Interviewer: The target is an AraC family transcriptional regulator from Corynebacterium hindlerae.

Target sequence: MYLTDPHPDDFSVFDVAPVATVVVRRRAVSGAQVPQLYDAALARISAATKFGDVIAHGPPFSLFRSLGDTMDVDIGVPGVLTAVDPNLLVSELPGGPLARLSYRGPQEQLPLAWAEFSARIAGQGLATIGPTWESYVDHPHRTDLYSVVA

Starting nanobody, numbered sequentially: QVQLQESGGGLVQAGGSLRLSCAASGHGSNFYIEGWFRQAPGKEREFVGAILTKTGIASYADSVKDRFTISRDNAKNTVYLEMNNLKPEDTAVYYCAATRHPSMPAEFPGFWDYWGQGTQVTVSS

A model of the two together, with the target as the first chain:
């Protein structure tokens, strides 16, 4: 599975199928709200995984859809939900052509790594056409950035 | 309480240069990251670039890379956008933005907690 690639190139574009996920979803959030949402969501998913209600197949992620001054956020893991939990949703990471930037720099520079990633996509003559996500492969040492491209 | 005030906009001929300033004031104006966006008529607000206040490391949108430079004067709590080799396509209202919380991609306007009122830059052909 591409989300667990141990030795990715630093930047690449490749084609994948959608991946099933289990997420906590919040709508119309601001940037200031995301760190607390992330902590709460991962605590919920970790507890559900220990109880056997979630089977995780990859590292945790945050997926963003920009809505101008706010965004929709999904925070979760690739995997399956085996029991009903009112705080968890079954969802998916989109398939198609994806761009990936595998970031290993200082965590405080991650916002600027996104800007570099978008510039690299544009430099290839591609456009971002869907949601974007960051996958916490080895926190805080490696974060993989993804965008759906065309 | 936090206030951002842009200045330095105006009319300039293509190929020219312009320097924008954004002065920050008020309680809580010790930001983690500052940046610039622009909005042309009929278009969405577009990311231009950003700078980490502690290190001075900056990143830029592809469309302005190698022409624009962001710098910061910590003593004046002011961020600058130095624009060179200006093109008619750079015509827009330019906004500065800031946040104290790193939590998502800098290109997303929802990432930024504080915004200036904007300053017009017009590049004539």
């Amino acid at each position: 599975m591409y989300l667990t690639d141990p030795h990715p190139d630093d930047f690449s574009v490749f084609d994948v199928a959608p991946v099933a996920t289990v997420v906590v979803r919040r709508r119309a959030v601001s940037g200031a709200q995301v760190p607390q949402l992330y902590d709460a969501a991962l605590a919920r998913i970790s507890a559900a995984t220990k109880f056997g209600d979630v089977i995780a197949h990859g590292p945790p992620f945050s997926l963003f859809r920009s809505l101008g001054d706010t965004m929709d956020v999904d925070i979760g893991v690739p995997g399956v939900l085996t029991a009903v939990d009112p705080n968890l949703l079954v969802s998916e990471l989109p398939g198609g052509p994806l761009a990936r930037l595998s970031y290993r720099g200082p965590q405080e520079q991650l916002p600027l790594a996104w800007a570099e990633f978008s510039a690299r996509i544009a430099g290839q003559g591609l456009a971002t056409i869907g949601p974007t996500w960051e996958s916490y492969v080895d926190h805080p040492h490696r974060t993989d950035l993804y965008s759906v491209v065309a | 309480q936090v206030q951002l005030q842009e200045s330095g906009g105006g009319l300039v001929q293509a190929g020219g240069s312009l320097r924008l300033s954004c002065a920050a004031s008020g309680h809580g104006s010790n930001f983690y990251i500052e940046g610039w966006f622009r909005q042309a008529p009929g278009k969405e607000r577009e990311f231009v670039g950003a700078i980490l206040t502690k290190t001075g490391i900056a990143s830029y949108a592809d469309s302005v890379k190698d022409r624009f430079t962001i710098s910061r004067d910590n003593a004046k709590n002011t961020v600058y956008l130095e624009m060179n080799n200006l093109k008619p396509e750079d015509t827009a209202v330019y906004y500065c933005a800031a946040t104290r919380h790193p939590s998502m991609p800098a290109e997303f306007p929802g990432f930024w907690d504080y915004w200036g009122q904007g300053t017009q830059v017009t590049v004539s052909s």

Designer: Every structure and outcome here is a computer prediction, with no laboratory measurement behind it.

Interviewer: Are the binder edits p.Leu52Tyr, p.Ala58Met and p.Pro102Leu together beneficial, detrimental or neutral?

Designer: Strongly detrimental, by prediction, so the starting design remains the reference. CDR2's Leu52 rests against target Gln109 and Leu112, while Ala58 and CDR3's Pro102 only graze the target. Larger side chains may crowd the interface, but the variant has no reliable placement to inspect.

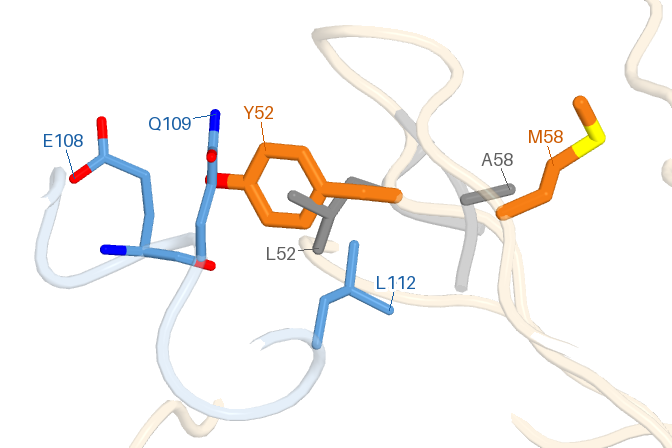
p.Leu52Tyr and p.Ala58Met with target Glu108, Gln109 and Leu112; old side chains are gray, new ones orange and target residues blue. These views use one predicted model apiece and draw its polar contacts as dashes; the text counts only contacts that most of the models share.

Interviewer: How do p.Met104Phe, p.Gly110Leu and p.Asp113Tyr, all in CDR3, alter the interaction?

Designer: The predicted interaction is greatly diminished. In the reference, Met104 meets target Phe64 and Met71, Asp113 skims target Ala32, and Gly110 forms backbone hydrogen bonds with target Gly31 and Gly68. Leucine might obstruct that close approach, though the variant's pose is too uncertain to tell.

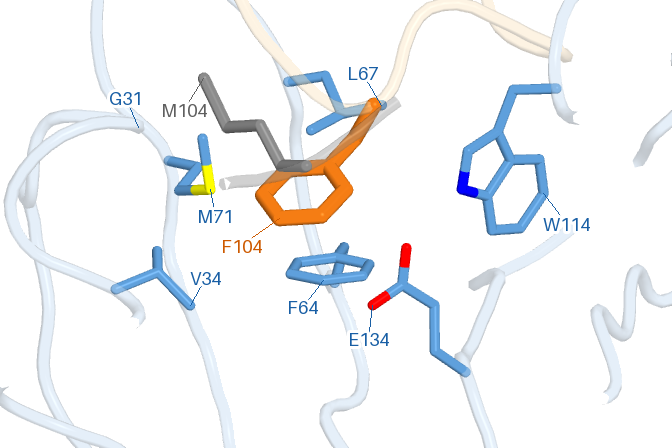
p.Met104Phe with target Val34, Phe64, Met71 and Trp114.

Interviewer: Do p.Leu52Glu, p.Pro105Ile and p.Phe108Tyr push affinity up or down?

Designer: Far down, in the model, which finds no dependable pose. Leu52's contact with target Leu112 is hydrophobic, so a charge may suit it poorly. In CDR3, Pro105 lies against target Phe64 and Trp114, and Phe108 against target Phe64 and Ser66. Any of these edits could be responsible.

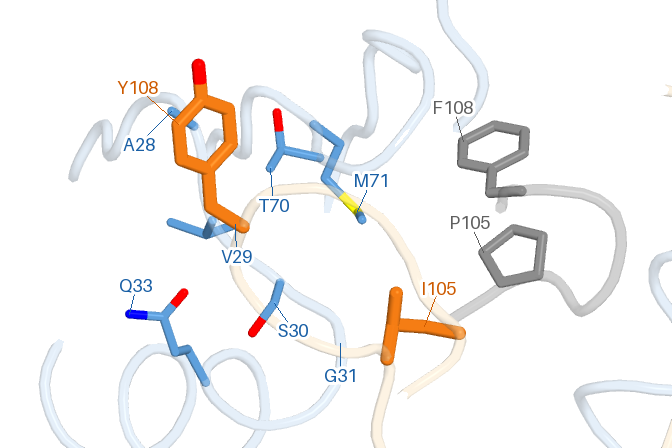
p.Phe108Tyr and p.Pro105Ile, overlaid on the reference pose, with target Ser30, Gly31, Thr70 and Met71.

Interviewer: Suppose someone swaps in p.Leu52Thr, p.Ser103Arg and p.Phe108Lys. Is that an upgrade?

Designer: No, a large predicted downgrade, without a credible complex. CDR3's Ser103 normally hydrogen-bonds to the backbone of target Gly31 and touches Val34 and Pro35. Threonine at 52 and lysine at 108 both reduce hydrophobic character, a possible but unisolated cause.

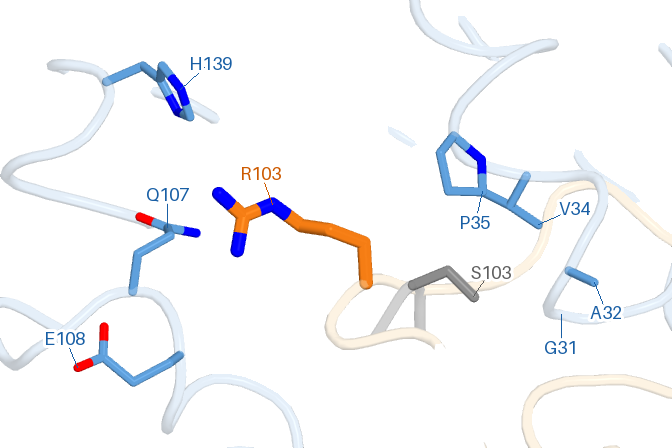
p.Ser103Arg, overlaid on the reference pose, with target Gly31, Ala32, Val34 and Pro35.

Interviewer: Does p.Glu107Ile compromise recognition?

Designer: No, predicted recognition improves, and this becomes the reference. CDR3's Glu107 touches target Trp114 and hydrogen-bonds to Ser118. Isoleucine gives up that bond and settles against target Ala115 and Ser118, while binder Met104 gains target Val34. This largely nonpolar helix face probably prefers a branched hydrocarbon to a charge.

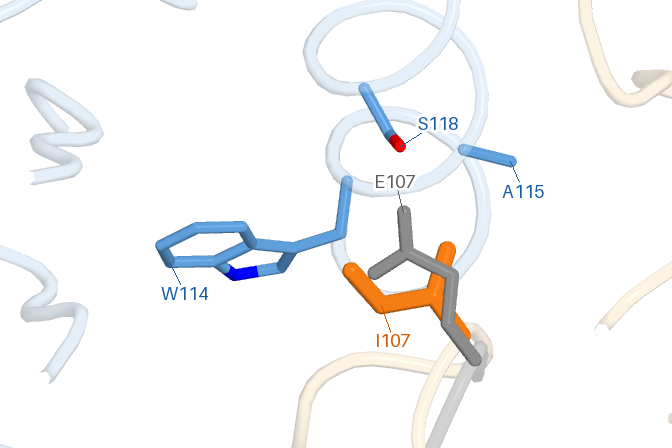
p.Glu107Ile with target Trp114, Ala115 and Ser118.

Interviewer: Is binding diminished with p.Ile33Lys, p.Ile107Tyr and p.Phe111His?

Designer: Yes, sharply, by prediction, and no convincing pose emerges. CDR1's Ile33 covers target Pro111 and Leu112, and CDR3's Phe111 also contacts that proline. More polar replacements may suit this patch badly, and tyrosine may be too bulky at 107.

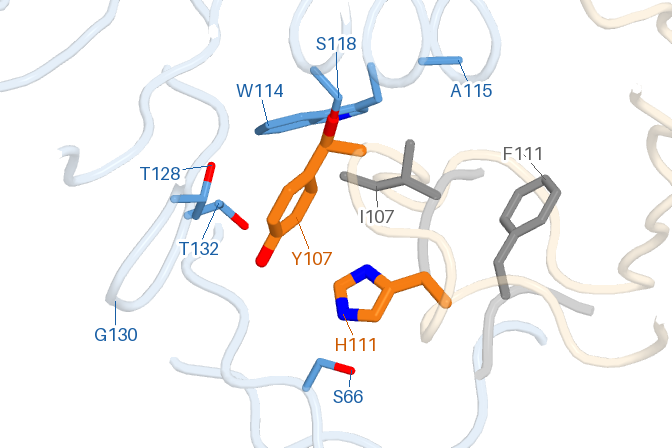
p.Ile107Tyr and p.Phe111His with target Ser66, Trp114, Ala115 and Ser118.

Interviewer: Which label fits p.Tyr32Val, p.Ile107Lys and p.Asp113Leu?

Designer: Severely detrimental, as computed. CDR1's Tyr32 lies along target Glu108 and hydrogen-bonds to its backbone. Valine is much shorter, lysine returns a charge to 107, and leucine replaces a marginal contact at 113. With the binder's placement unresolved, blame cannot be assigned.

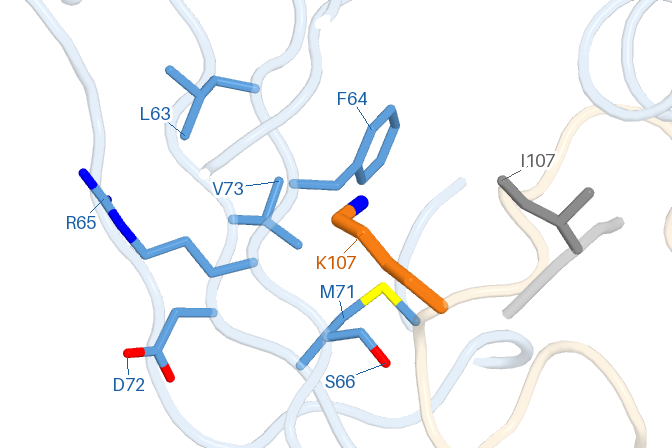
p.Ile107Lys, overlaid on the reference pose, with target Phe64, Arg65, Ser66 and Met71.

Interviewer: What does p.Ile33Pro alone do to the interaction?

Designer: It greatly weakens the predicted interaction. Ile33's contacts with target Pro111 and Leu112 vanish, and binder Phe108 gaining target Met71 does not compensate. Proline offers less reach and may also distort the backbone.

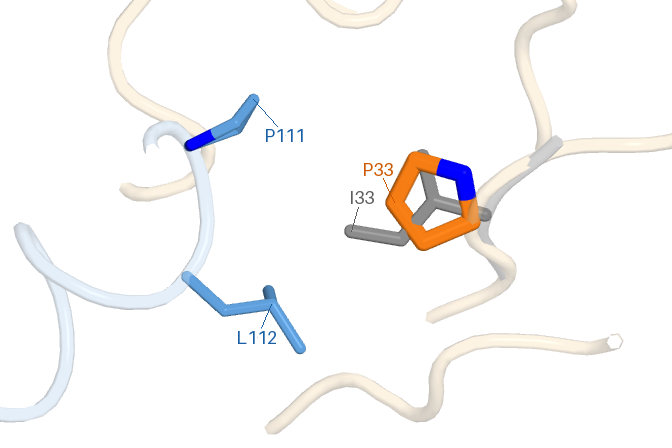
p.Ile33Pro with target Pro111 and Leu112.

Interviewer: Which way do p.Thr99Ser, p.His101Ser and p.Ser103Arg, all in CDR3, move affinity?

Designer: Up, by prediction, and all carry forward. Position 99 stays off the target. His101 leans on target Gly31 and Ala32, whereas serine hydrogen-bonds to Gly31's backbone. Ser103 by now only brushes the target, but arginine reaches target Tyr38. Binder Phe108 and Met104 lose target Phe64, while Phe108 gains Met71 and binder Phe111 gains Val34 and Val73. Credit cannot be divided, but Arg103 alone evidently need not cause the earlier collapse.

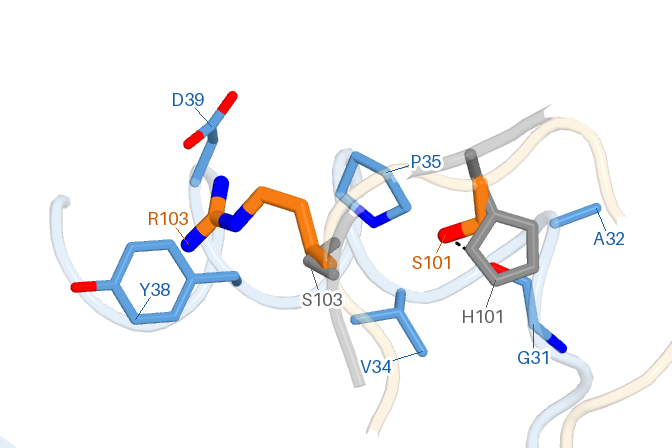
p.Ser103Arg and p.His101Ser with target Gly31, Ala32, Pro35 and Tyr38.

Interviewer: Would p.Arg100His, p.Met104Gly and p.Trp112Tyr be an upgrade?

Designer: Yes, a predicted upgrade, and the new reference. CDR3 positions 100 and 112 make no lasting target contact, and 104 is marginal before and after. Yet binder Phe108 regains target Phe64, and Gly110 recovers its backbone bonds to target Gly31 and Gly68. Binder Phe111 loses target Val34 and Phe64, and Phe108 loses Thr132. The gain may come indirectly, from the loop resettling.

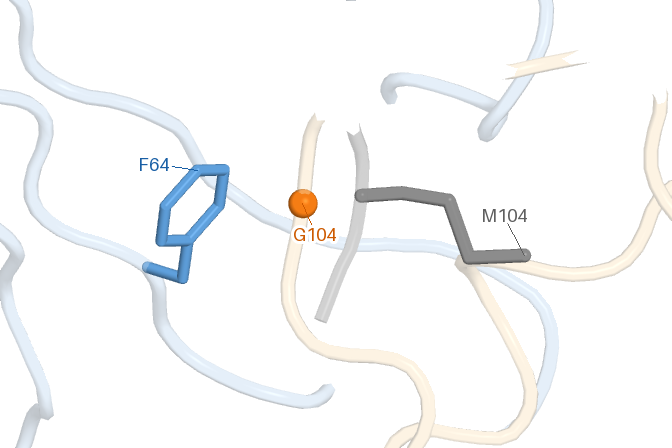
p.Met104Gly with target Phe64.

Interviewer: Do p.Pro102Ile, p.Pro109His and p.Asp113Leu compromise recognition?

Designer: Yes, predicted recognition suffers. Position 102 stays peripheral. CDR3's Pro109 makes only glancing contact, while histidine hydrogen-bonds to target Gly68 and Asp69. However, Asp113 now hydrogen-bonds to target Ser30 and the Ala32 backbone, which leucine's side chain cannot do. That loss, along with binder Phe108 leaving target Met71, may outweigh the new bonds.

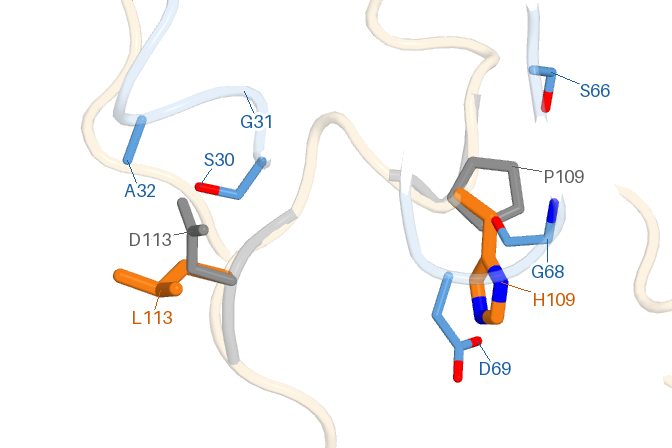
p.Asp113Leu and p.Pro109His with target Ser30, Ala32, Gly68 and Asp69.

Interviewer: Is binding diminished with p.Ile51Ala, p.Pro102Ile and p.Phe108Leu?

Designer: No, predicted binding is about the same, and the reference stays. CDR2 position 51 and position 102 remain at the fringe. Leu108 keeps target Ser66 and Met71 but loses Phe64, and binder Gly110 loses its bond to target Gly68. Small gains, such as binder Ile33 meeting target Pro111, may offset this.

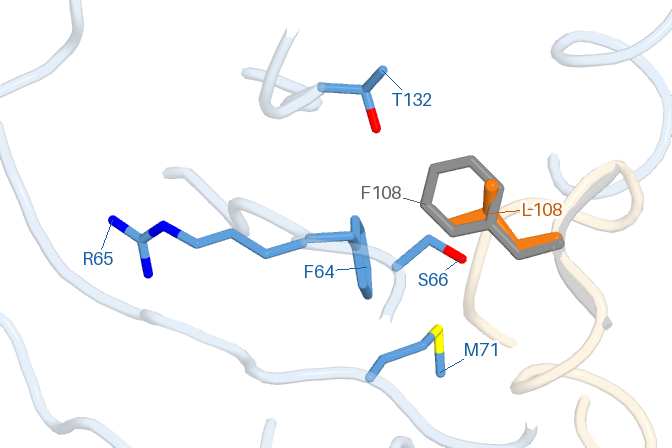
p.Phe108Leu with target Phe64, Ser66 and Met71.

Interviewer: How would you label p.Ile57Val, p.Ile107Gly and p.Asp113Ser?

Designer: Highly detrimental, in the prediction. CDR2's Val57 sits more closely against target Gln109 and Leu112 than isoleucine does. But glycine abandons Ile107's contacts with target Trp114, Ala115 and Ser118, and Ser113 trades aspartate's bonds for one to the backbone of target Gly31. Binder Ser101 also loses its hydrogen bond. Weakening these separate anchors together plausibly explains the drop.

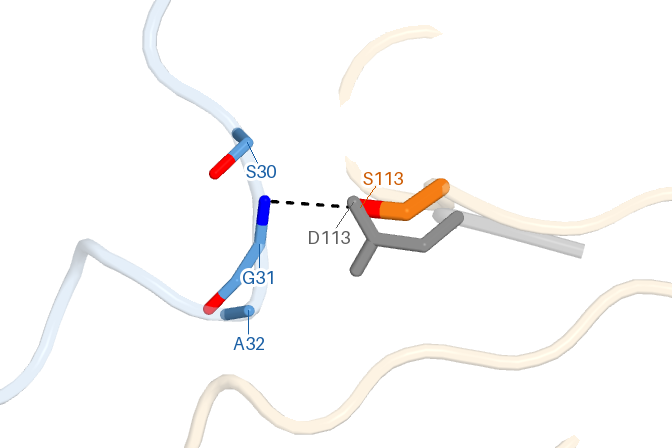
p.Asp113Ser with target Ser30, Gly31 and Ala32.

Interviewer: How do p.Tyr32His, p.Ser101Ala and p.Gly110Ser alter the interaction?

Designer: The modelled interaction is diminished. His32 preserves tyrosine's contacts with target Glu108. Ala101, lacking a hydroxyl, touches target Gly31 without bonding to it. Ser110 exchanges glycine's backbone bonds for contact with target Asp69, Thr70 and Met71, and binder Phe108 loses target Phe64 and Met71. A side chain at 110 may displace the loop.

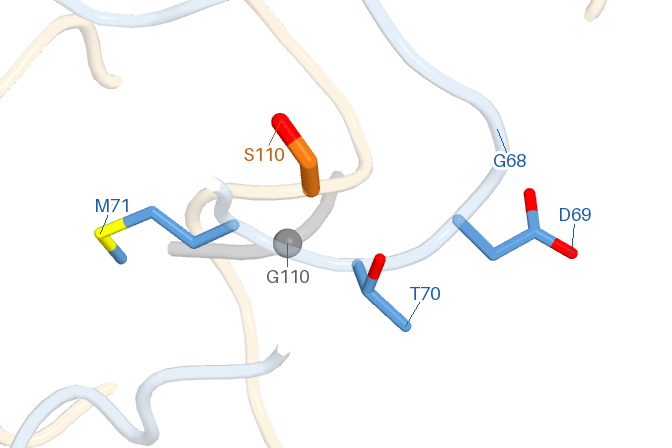
p.Gly110Ser with target Gly68, Asp69, Thr70 and Met71.

Interviewer: Do p.Tyr32His, p.Ala106Val and p.Phe108Leu send affinity up or down?

Designer: Down, as predicted, so the reference stands. This time His32 loses target Glu108. CDR3's Val106 still touches target Pro111 but lacks alanine's backbone bond to it, and Leu108 retains only target Ser66. Binder Arg103 also leaves target Tyr38. Since His32 and Leu108 each keep more contacts in other variants, valine may be shifting the loop, though that is untested alone.

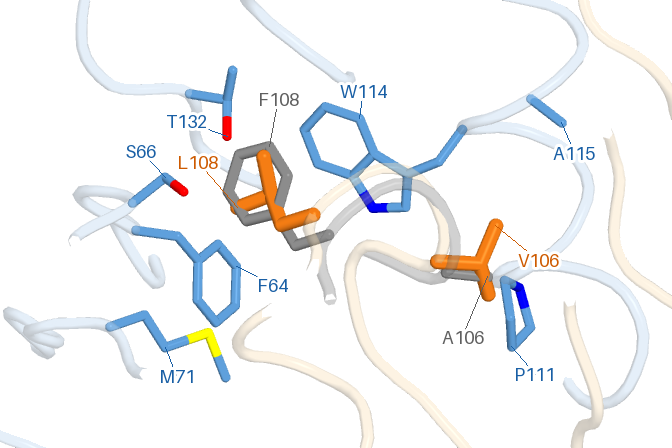
p.Phe108Leu and p.Ala106Val with target Phe64, Ser66, Met71 and Pro111.

Interviewer: Which design comes out best?

Designer: The one combining p.Thr99Ser, p.Arg100His, p.His101Ser, p.Ser103Arg, p.Met104Gly, p.Glu107Ile and p.Trp112Tyr. It is predicted to be far better than the start, with a confidently modelled interface.

Its sequence: QVQLQESGGGLVQAGGSLRLSCAASGHGSNFYIEGWFRQAPGKEREFVGAILTKTGIASYADSVKDRFTISRDNAKNTVYLEMNNLKPEDTAVYYCAASHSPRGPAIFPGFYDYWGQGTQVTVSS

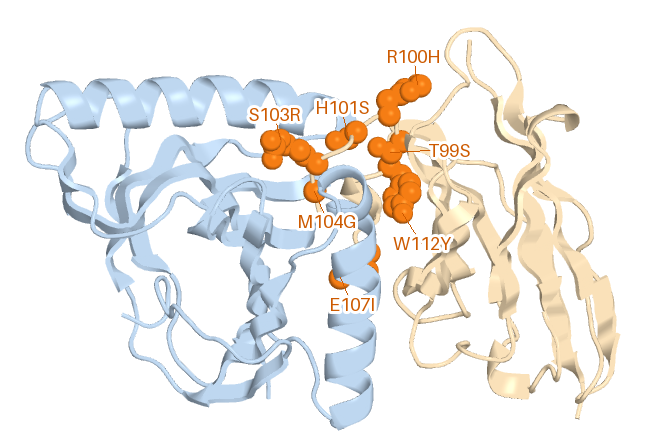
The whole final complex, with the target pale blue, the binder pale orange and side chains differing from the start as orange spheres.

Interviewer: What does this target want from a binder?

Designer: The predictions favor nonpolar cover for the target helix running through Pro111, Leu112, Trp114 and Ala115. Binder Ile33 and Ile107 have the clearest support, from single edits, and are joined by Leu52, Ala106 and Phe111. Binder Pro105 and Phe108 cover target Phe64 and Met71, with leucine tolerated at 108 in one combination.

Around target Ser30 to Ala32, they favor hydrogen bonding from a small polar Ser101, Asp113 and the backbone of Gly110, which also reaches target Gly68. Binder Tyr32 holds target Glu108, and the long Arg103 reaches target Tyr38. The framework contributes too, with Arg45 forming a salt bridge to target Asp69, Phe47 meeting Ala115, and Asp62 meeting Ala119 and Ala122.

They disfavor proline at binder position 33 and glutamate at 107. More tentatively, since the edits come in groups, avoid charges at the other hydrophobic contacts, glycine or tyrosine at 107, added bulk at 106 or 110, and replacing Asp113.